The target is molybdopterin-guanine dinucleotide biosynthesis protein A from Dermacoccaceae.

Target sequence: MMVEGDTELQGAAADDPYDAIVLAGGRGSRLGLVDKATLDVGDGPLLAGVLEAVAAARHVVVVGPPRDLPAHIHQVREEPVFGGPAAAVVTGLHALPTESGADGAAPWTIVLGCDLPLARQAVPLLLATRRGEGCVLADGEGHAQWVAGVYSTSALVAAAESLGDATDRPLRALLGRLSTRALAAPGRVGDDVDTWDQVSEWNDYFIDGEDADESSADDEPEERSANE

Starting nanobody, numbered sequentially along its chain: QVQLQESGGGLEQPGGSLRLSCATSGVTFRLLGMGWYRQAPGKQRELVATFYVGDYILYADFVEGRFTISRDNAKNTVYLQMNGLRPEDTAVYYCHAIFLDDERDVLLSYWGQGTQVTVSS

Computed backbone of the complex, before any changes:
């Protein structure tokens, strides 16, 4: 039927359309309340890198304070502001189209935080592994990174309806309702930025200078990332 | 069991070209991505270029259009065409493949032994 090369080229789930919700409203409390989305990490602001990673999305919604973004990106804010991450996801979901068709709701919705320096590597892996109600990356301790995940849009809508008022609810209260696969991320792909030490460390990771720190062996890409 | 066979490294002059290739054998899991990393002395291993399933290609920003990744679908082989070589491209280049173990929900990384690229000044 299909030749071996075709299977690798055309992983069926990778071709399905998706929508994207990007959460950019965090307070940055460990960074002195600066706007994380604007921090320069690597090539520029964190938010810009995440938006590049989802550039192929059918619809993109950014949830957070209003910013100077391209016109095709829809911007919304949860009410009340700072209502928590589940409220932010539900607000983004409600801003996406609900109709069928080529311009309507995509069958998959990616949810990303803006604090993922390697989002451009994470997104294709999430898309390639879509199954059932969704897929999330897990950190090195096996904890689900709910804002590094791809979810069945219909399951996400049903979870939001079942949850009801999402104000001050954690992401697990919403997204834990879905039966997702959790995949250990390779290397640093699922790692975020929360502190100024991490900002410095990530910039060293991207920039090869004479004074680059002597990173531990843990910074090497894994030869085998299985938890065997 | 999974083996990655690199070839094509060597010594080149600035502005020159090299073509790296990497073939995968012994595959039992689902291949999701395949590409190249490099490691210069005293530096961390860094991404150069990767194919992912679905025809998505990611290049590191330092590539600046000088390198092109391509593949031979019939042979599970990827190539890195390296043009406009600079002395800072001097490194060991490692083939890298990411597989999915669907039963365990794990992404598995496999590495080749590396091939040296040296660009003289």
């Amino acid at each position: 039927m299909m030749v071996e090369g075709d299977t690798e080229l055309q992983g069926a789930a990778a071709d399905d359309p998706y929508d994207a919700i990007v959460l950019a409203g965090g307070r940055g409390s460990r960074l002195g309340l600066v706007d994380k989305a604007t921090l320069d990490v690597g090539d520029g602001p964190l938010l810009a890198g995440v938006l590049e990673a989802v550039a192929a999305a059918r619809h993109v919604v950014v949830v957070g304070p209003p910013r100077d973004l391209p016109a095709h990106i829809h911007q919304v804010r949860e009410e009340p502001v700072f209502g928590g991450p589940a409220a932010a996801v539900v607000t983004g979901l409600h801003a996406l189209p609900t109709e069928s068709g080529a311009d309507g709701a995509a069958p998959w919705t990616i949810v990303l935080g803006c604090d993922l320096p390697l989002a451009r590597q994470a997104v294709p892996l999430l898309l390639a592994t879509r199954r059932g109600e969704g897929c999330v990356l897990a950190d090195g301790e096996g904890h689900a990174q709910w804002v590094a995940g791809v979810y069945s849009t219909s399951a996400l809508v049903a979870a939001a309806e079942s949850l009801g008022d999402a104000t001050d609810r954690p992401l697990r209260a919403l997204l834990g309702r879905l039966s997702t696969r959790a995949l250990a991320a390779p290397g640093r792909v699922g790692d975020d930025v929360d502190t100024w030490d991490q900002v410095s460390e990530w910039n060293d990771y991207f920039i090869d200078g004479e004074d680059a720190d002597e990173s531990s062996a843990d910074d090497e890409p894994e030869e085998r990332s299985a938890n065997e | 069991q999974v083996q990655l066979q690199e070839s094509g490294g060597g010594l080149e002059q600035p502005g020159g070209s090299l073509r790296l290739s990497c073939a995968t054998s012994g595959v039992t899991f689902r291949l999701l991505g395949m590409g190249w990393y490099r490691q210069a002395p005293g530096k961390q291993r860094e991404l150069v270029a990767t194919f992912y399933v679905g025809d998505y290609i990611l290049y590191a920003d330092f590539v600046e259009g000088r390198f092109t990744i391509s593949r031979d679908n019939a042979k599970n082989t990827v190539y890195l065409q390296m043009n406009g070589l600079r002395p800072e491209d001097t490194a060991v280049y490692y083939c890298h493949a990411i597989f999915l173990d669907d039963e365990r929900d794990v992404l598995l990384s496999y590495w080749g032994q590396g091939t040296q690229v040296t660009v003289s000044s």

All structures here are computed models of the target with its binder, so every binding outcome is a prediction rather than a measurement.

## Design 1: Two leucines and an arginine

What happens with L58S in the binder's CDR2, plus R104Y and L107N in CDR3?

Result: The combination is predicted to be very harmful. In the starting design, our first baseline, Leu58 rests against target Arg120 and Gln121, and Leu107 against target Leu183 and Pro186. Binder Arg104 has no steady partner. The variant cannot be placed reliably, plausibly because small polar side chains replace two nonpolar anchors.

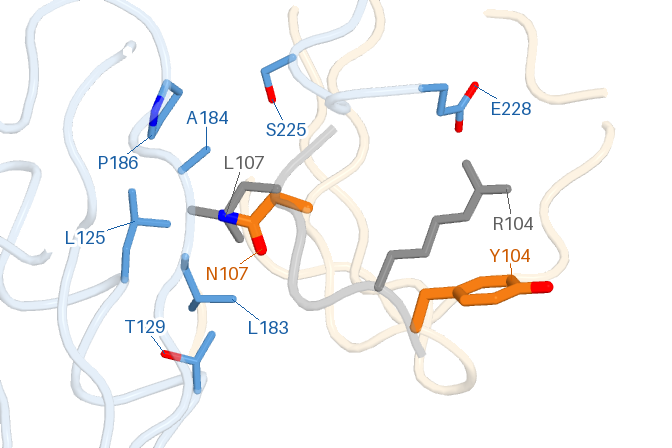
L107N and R104Y overlaid on the baseline pose near target Leu183 and Pro186, with old side chains gray, new ones orange and target residues blue. In every panel, a dashed line is a polar contact in that particular model; the text counts only contacts that most of the models share.

## Design 2: A mutation in each loop

How does the binder fare with L32I in CDR1, Y56D in CDR2 and V106S in CDR3?

Result: It underperforms badly in silico, so the baseline stays. Binder Tyr56 originally lies against target Pro124, while the binder's Leu32 and Val106 only graze the surface. Losing aromatic and nonpolar bulk may matter, but no dependable complex emerges to show which mutation is responsible.

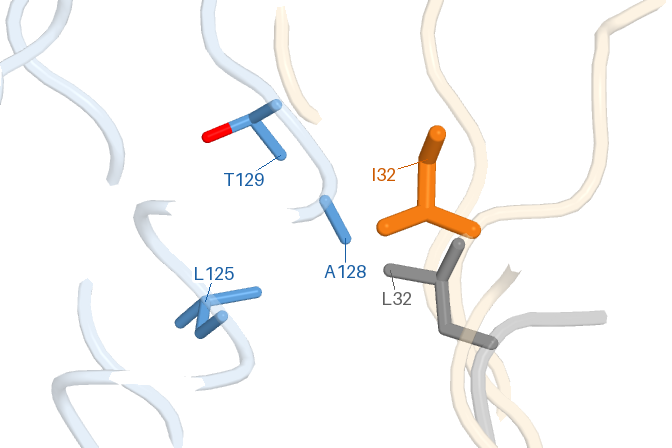
L32I beside target Leu125, Ala128 and Thr129.

## Design 3: Neighbors in CDR3

What do the conservative mutations V106I and L107M do?

Result: The pair is predicted to be beneficial and becomes the baseline. Binder Ile106 settles against target Ala184, which valine only brushed. Met107 keeps leucine's contacts with target Leu183 and Pro186, reaches target Leu125, and forms a backbone hydrogen bond with target Ala184.

Methionine's long, flexible side chain may suit this nonpolar patch. As the binder shifts, its Leu32 meets target Thr129, although its Arg71 leaves target Leu9 and its Asp105 loses a salt bridge to target Arg131.

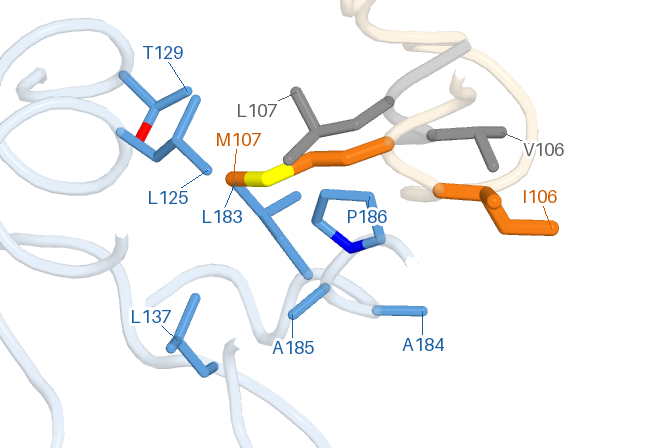
V106I and L107M among target Leu125, Leu183, Ala184 and Pro186.

## Design 4: Moving positive charge

What follows from R30L in CDR1 with R104T and I106K in CDR3?

Result: The calculation strongly disfavors this design. R30L removes a positive charge near target Arg131 and Arg181, which should ease repulsion, but I106K puts a charge where isoleucine touched target Ala184. That lysine is a reasonable suspect, though the variant's placement is too uncertain to tell.

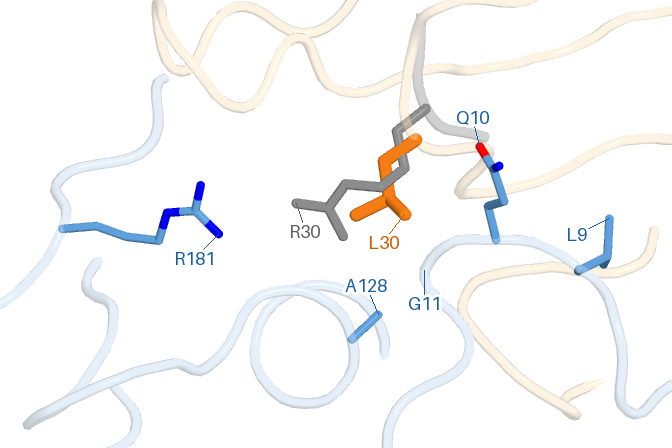
R30L with target Leu9, Ala128 and Arg181.

## Design 5: Along CDR3

How does CDR3 respond to I98Y, L100I and L108K?

Result: Together they are predicted to be severely damaging. In the baseline, Ile98 sits against target Leu125 and Pro186, and Leu100 against target Leu183, while binder Leu108 makes no lasting contact. Tyrosine may be too bulky for position 98, but there is no trustworthy pose to confirm it.

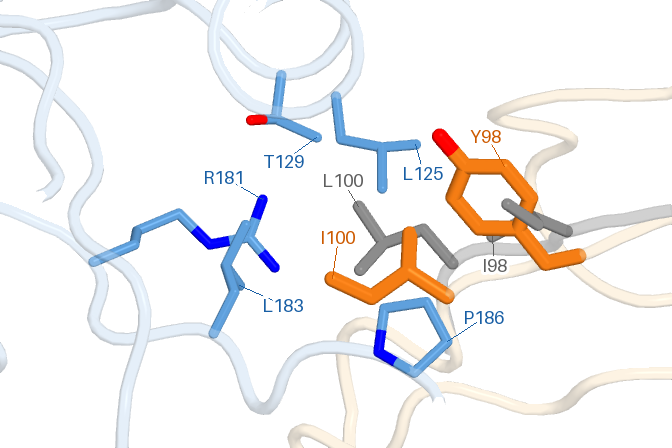
I98Y and L100I overlaid on the baseline pose by target Leu125, Leu183 and Pro186.

## Design 6: Threonine and glycine

What is the effect of D55T in CDR2 combined with M107G in CDR3?

Result: This design underperforms by a wide margin in silico. Binder Asp55 merely skims target Ala14, whereas Met107 spans target Leu125, Leu183 and Pro186. Glycine has no side chain to fill that space and makes loops more flexible, which probably explains why no clear binding arrangement appears.

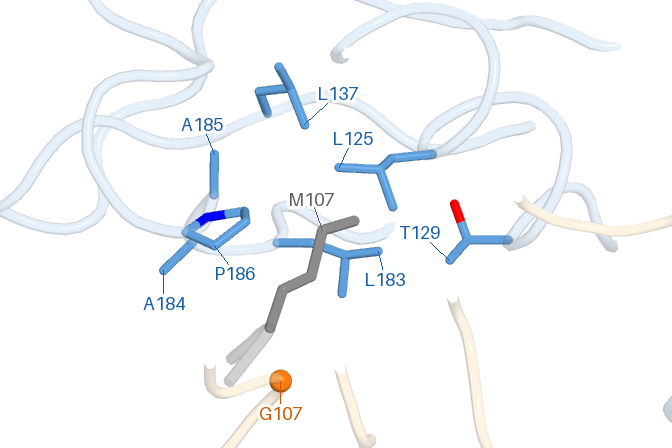
M107G overlaid on the baseline pose among target Leu125, Leu183 and Pro186.

## Design 7: Nonpolar swaps

Do I57F in CDR2 and L100I in CDR3 make a difference?

Result: They are predicted to be neutral, and neither is kept. Binder position 57 stays uninvolved. Residue 100 trades target Leu183 for target Thr129, and binder Ile106 slips off target Ala184. This tolerance suggests that I98Y or L108K was the larger problem in design 5.

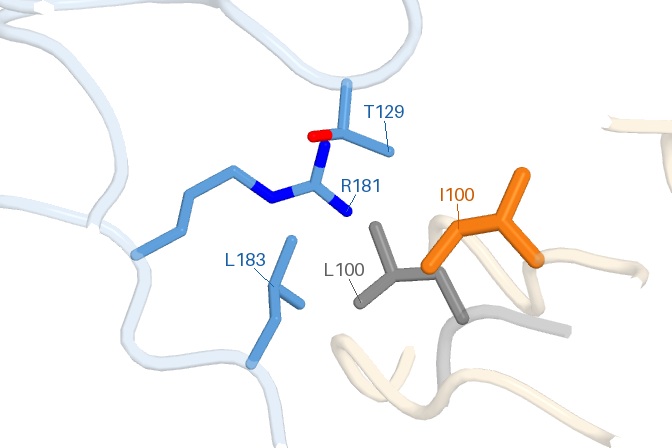
L100I near target Thr129, Arg181 and Leu183.

## Design 8: Branched side chains

What comes of G54T in CDR2 and F99I in CDR3?

Result: The calculation favors this design, and both mutations join the baseline. Binder Gly54 hardly touched target Ala14, but Thr54 nestles against Leu127 and Ala128 on a target helix. In the adjusted pose, the backbone of binder Tyr59 also hydrogen-bonds to target Arg120.

Threonine's methyl group plausibly suits the helix's nonpolar surface. Binder residue 99 has no steady contact before or after, though it could influence loop shape.

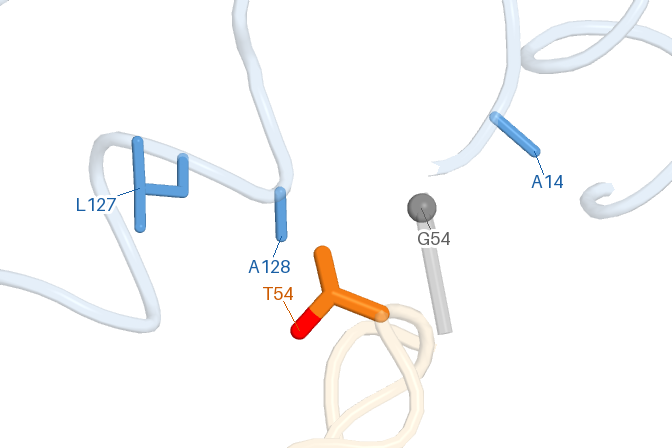
G54T with target Ala14, Leu127 and Ala128.

## Design 9: Charges in two loops

How do Y56D and I57K in CDR2 play out alongside S109E in CDR3?

Result: The set is predicted to be tolerated, with no clear gain, and the baseline holds. Binder Asp56 loses most of tyrosine's contact with target Pro124, and Lys57 finds no partner. Glu109 leans on target Pro186, which serine only grazed, and hydrogen-bonds to the backbone of target Gly187. It also approaches the like charge of target Glu228, so gains and losses may cancel.

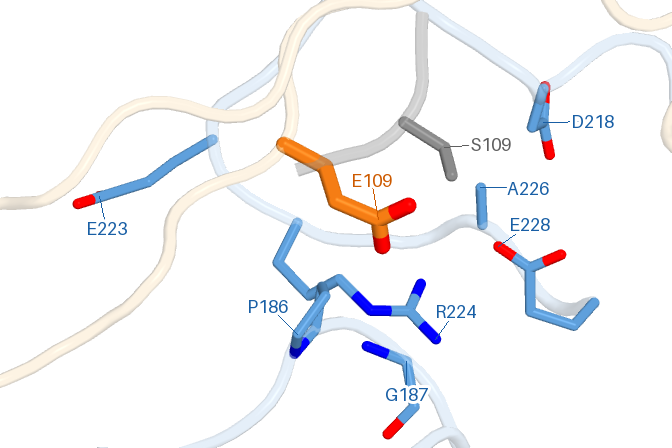
S109E near target Pro186, Gly187 and Glu228.

## Design 10: Serine and leucine

What if the binder takes T54S in CDR2 and M107L in CDR3?

Result: These small mutations are predicted to be highly deleterious. Ser54, lacking threonine's methyl group, no longer rests on target Leu127 and Ala128. Leu107 keeps most of methionine's contacts but loses target Ala185.

Elsewhere, binder Leu100 leaves target Leu183, while binder Asp105 regains its salt bridge to target Arg131. Poorer nonpolar fit is a likely explanation, but the two mutations cannot be separated here.

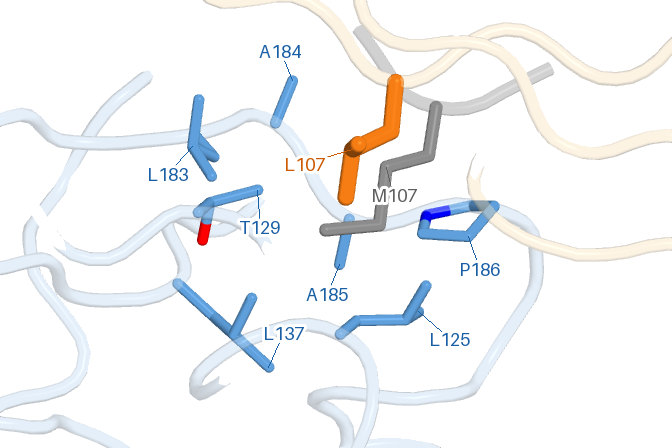
M107L among target Leu125, Leu183, Ala185 and Pro186.

## Design 11: Positions 30 and 59

Does anything change with R30K in CDR1 and Y59L in CDR2?

Result: The pair is predicted to be harmless but is not carried forward. Binder Lys30 brushes target Ala128 and avoids arginine's close approach to target Arg181. Leu59 lacks the backbone hydrogen bond that tyrosine made to target Arg120. Either both effects are minor or they offset each other.

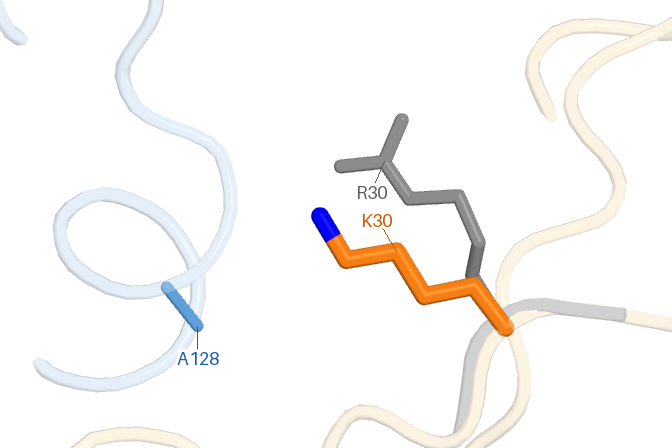
R30K by target Ala128, with the old binder overlaid on the new pose.

## Design 12: CDR1 and the end of CDR3

Where do F29G and M34T in CDR1, together with S109E, take the design?

Result: It outperforms the baseline in silico and replaces it. Binder Glu109 again lies on target Pro186 and hydrogen-bonds to the backbone of target Gly187, this time without nearing target Glu228 and with binder Tyr56 intact.

Glutamate's reach is the visible explanation. Binder positions 29 and 34 make no steady contact in either form, but they may contribute by reshaping CDR1.

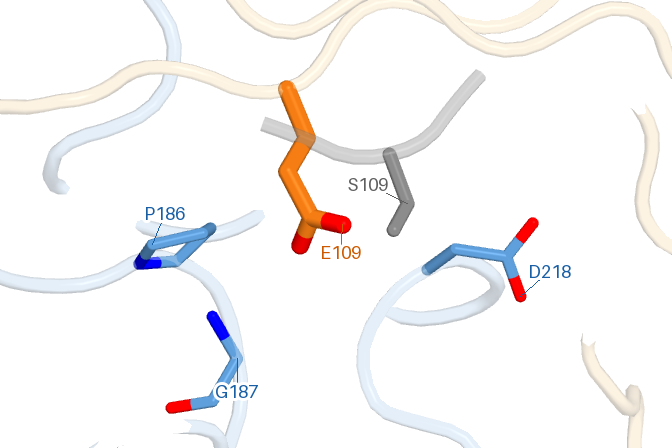
S109E with target Pro186, Gly187 and Asp218.

## Design 13: Glycine and histidine

How are R30G in CDR1 and I106H in CDR3 received?

Result: The calculation has no clear preference, so the baseline remains. Gly30 removes the binder's positive charge near target Arg131 and Arg181, while His106 touches target Ala184 as isoleucine did. The repulsion appears to cost little, and binder position 106 seems to accept varied shapes.

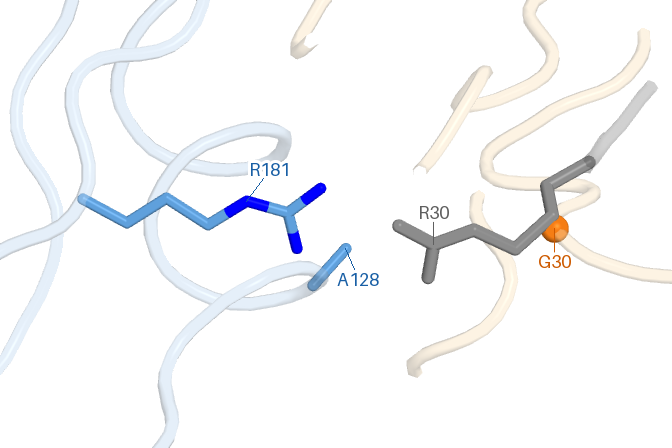
R30G near target Ala128 and Arg181.

## Design 14: One carbon more, one fewer

What do D102E and I106V do within CDR3?

Result: Their effect is predicted to be neutral, and neither is adopted. The longer Glu102 keeps aspartate's salt bridge to target Arg181 and also reaches target Arg131, with no evident net benefit. Val106 still contacts target Ala184, hinting that L107M supplied most of the gain in design 3.

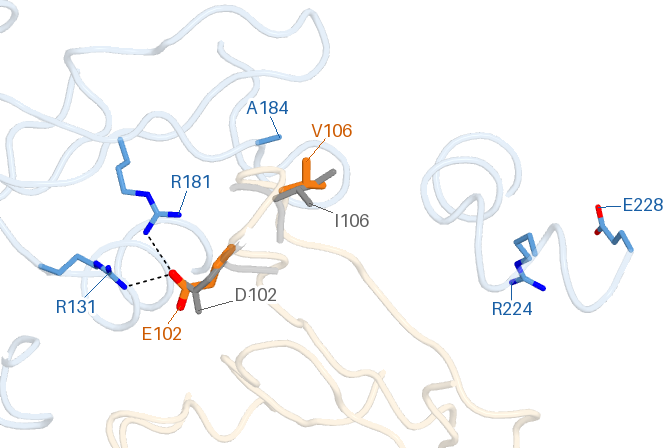
D102E and I106V with target Arg131, Arg181 and Ala184.

## Design 15: Chemical relatives

What happens when Y52F in CDR2 accompanies M107L and E109D in CDR3?

Result: The trio is strongly disfavored by the calculation. Phe52 preserves the ring's contacts with target Pro124 and Leu125. However, Leu107 loses target Leu125, and the shorter Asp109 gives up the hydrogen bond to target Gly187 and scarcely meets target Pro186. Binder Ile98 leaves that proline too.

Reduced reach may be the cause. M107L also featured in design 10's large loss, though neither design isolates it.

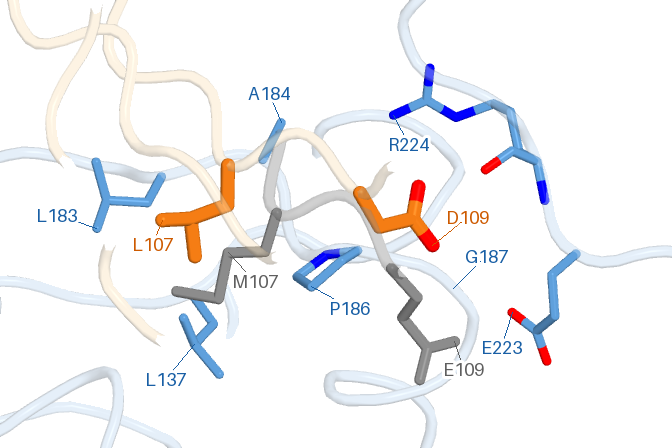
M107L and E109D near target Leu183, Pro186 and Gly187.

## Design 16: Positions 58, 104 and 108

How does L58E in CDR2 fare with R104T and L108F in CDR3?

Result: The combination is predicted to be harmful. Glu58 forms a salt bridge with target Arg120 but gives up leucine's packing against target Arg120 and Gln121. The binder's Tyr59 and Asp61 lose their bonds to that arginine, and its Leu47 leaves target Gln121. With binder positions 104 and 108 still lacking steady contacts, the new salt bridge seems to displace more than it adds.

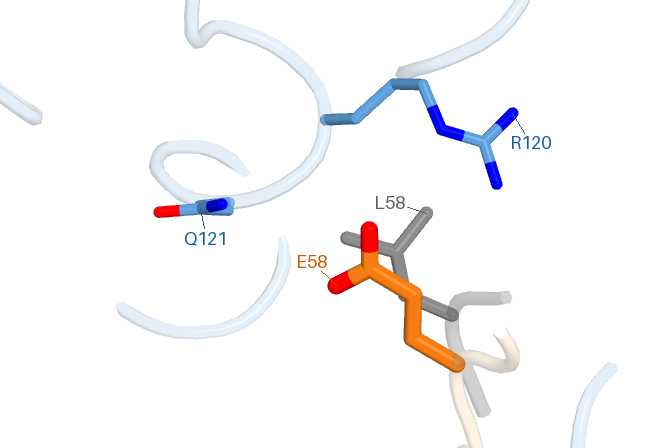
L58E beside target Arg120 and Gln121.

## What this target wants

The best design overall is design 12, which far outperforms the start in silico and has a confidently modeled interface. It carries F29G, M34T, G54T, F99I, V106I, L107M and S109E.

Final sequence: QVQLQESGGGLEQPGGSLRLSCATSGVTGRLLGTGWYRQAPGKQRELVATFYVTDYILYADFVEGRFTISRDNAKNTVYLQMNGLRPEDTAVYYCHAIILDDERDIMLEYWGQGTQVTVSS

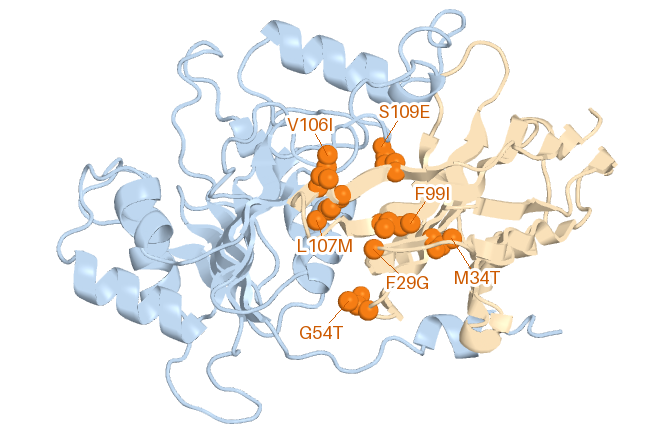
The final complex, with the target pale blue, the binder pale orange and side chains that differ from the start as orange spheres.

The predictions favor a binder that covers the target's nonpolar Leu125, Leu183 and Pro186 with CDR3, using Met107 supported by Ile98 and Leu100. At the edges, they favor a glutamate at 109 that reaches the backbone of target Gly187, and the best design retains acidic residues at 102 and 105 facing target Arg181.

Along the target helix from Arg120 to Ala128, the favored CDR2 offers aromatic rings at 52 and 56, compact branched side chains at 53 and 54, and leucine at 58. Binder positions 30, 57 and 106 appear more permissive, although lysine at 106 is suspect.

The calculations argue against shortening binder residues 54, 107 or 109, making 58 polar, or enlarging 98. Each of these lessons is inferred from mutations made in groups, but together they suggest that close nonpolar fit does more for predicted binding than extra salt bridges.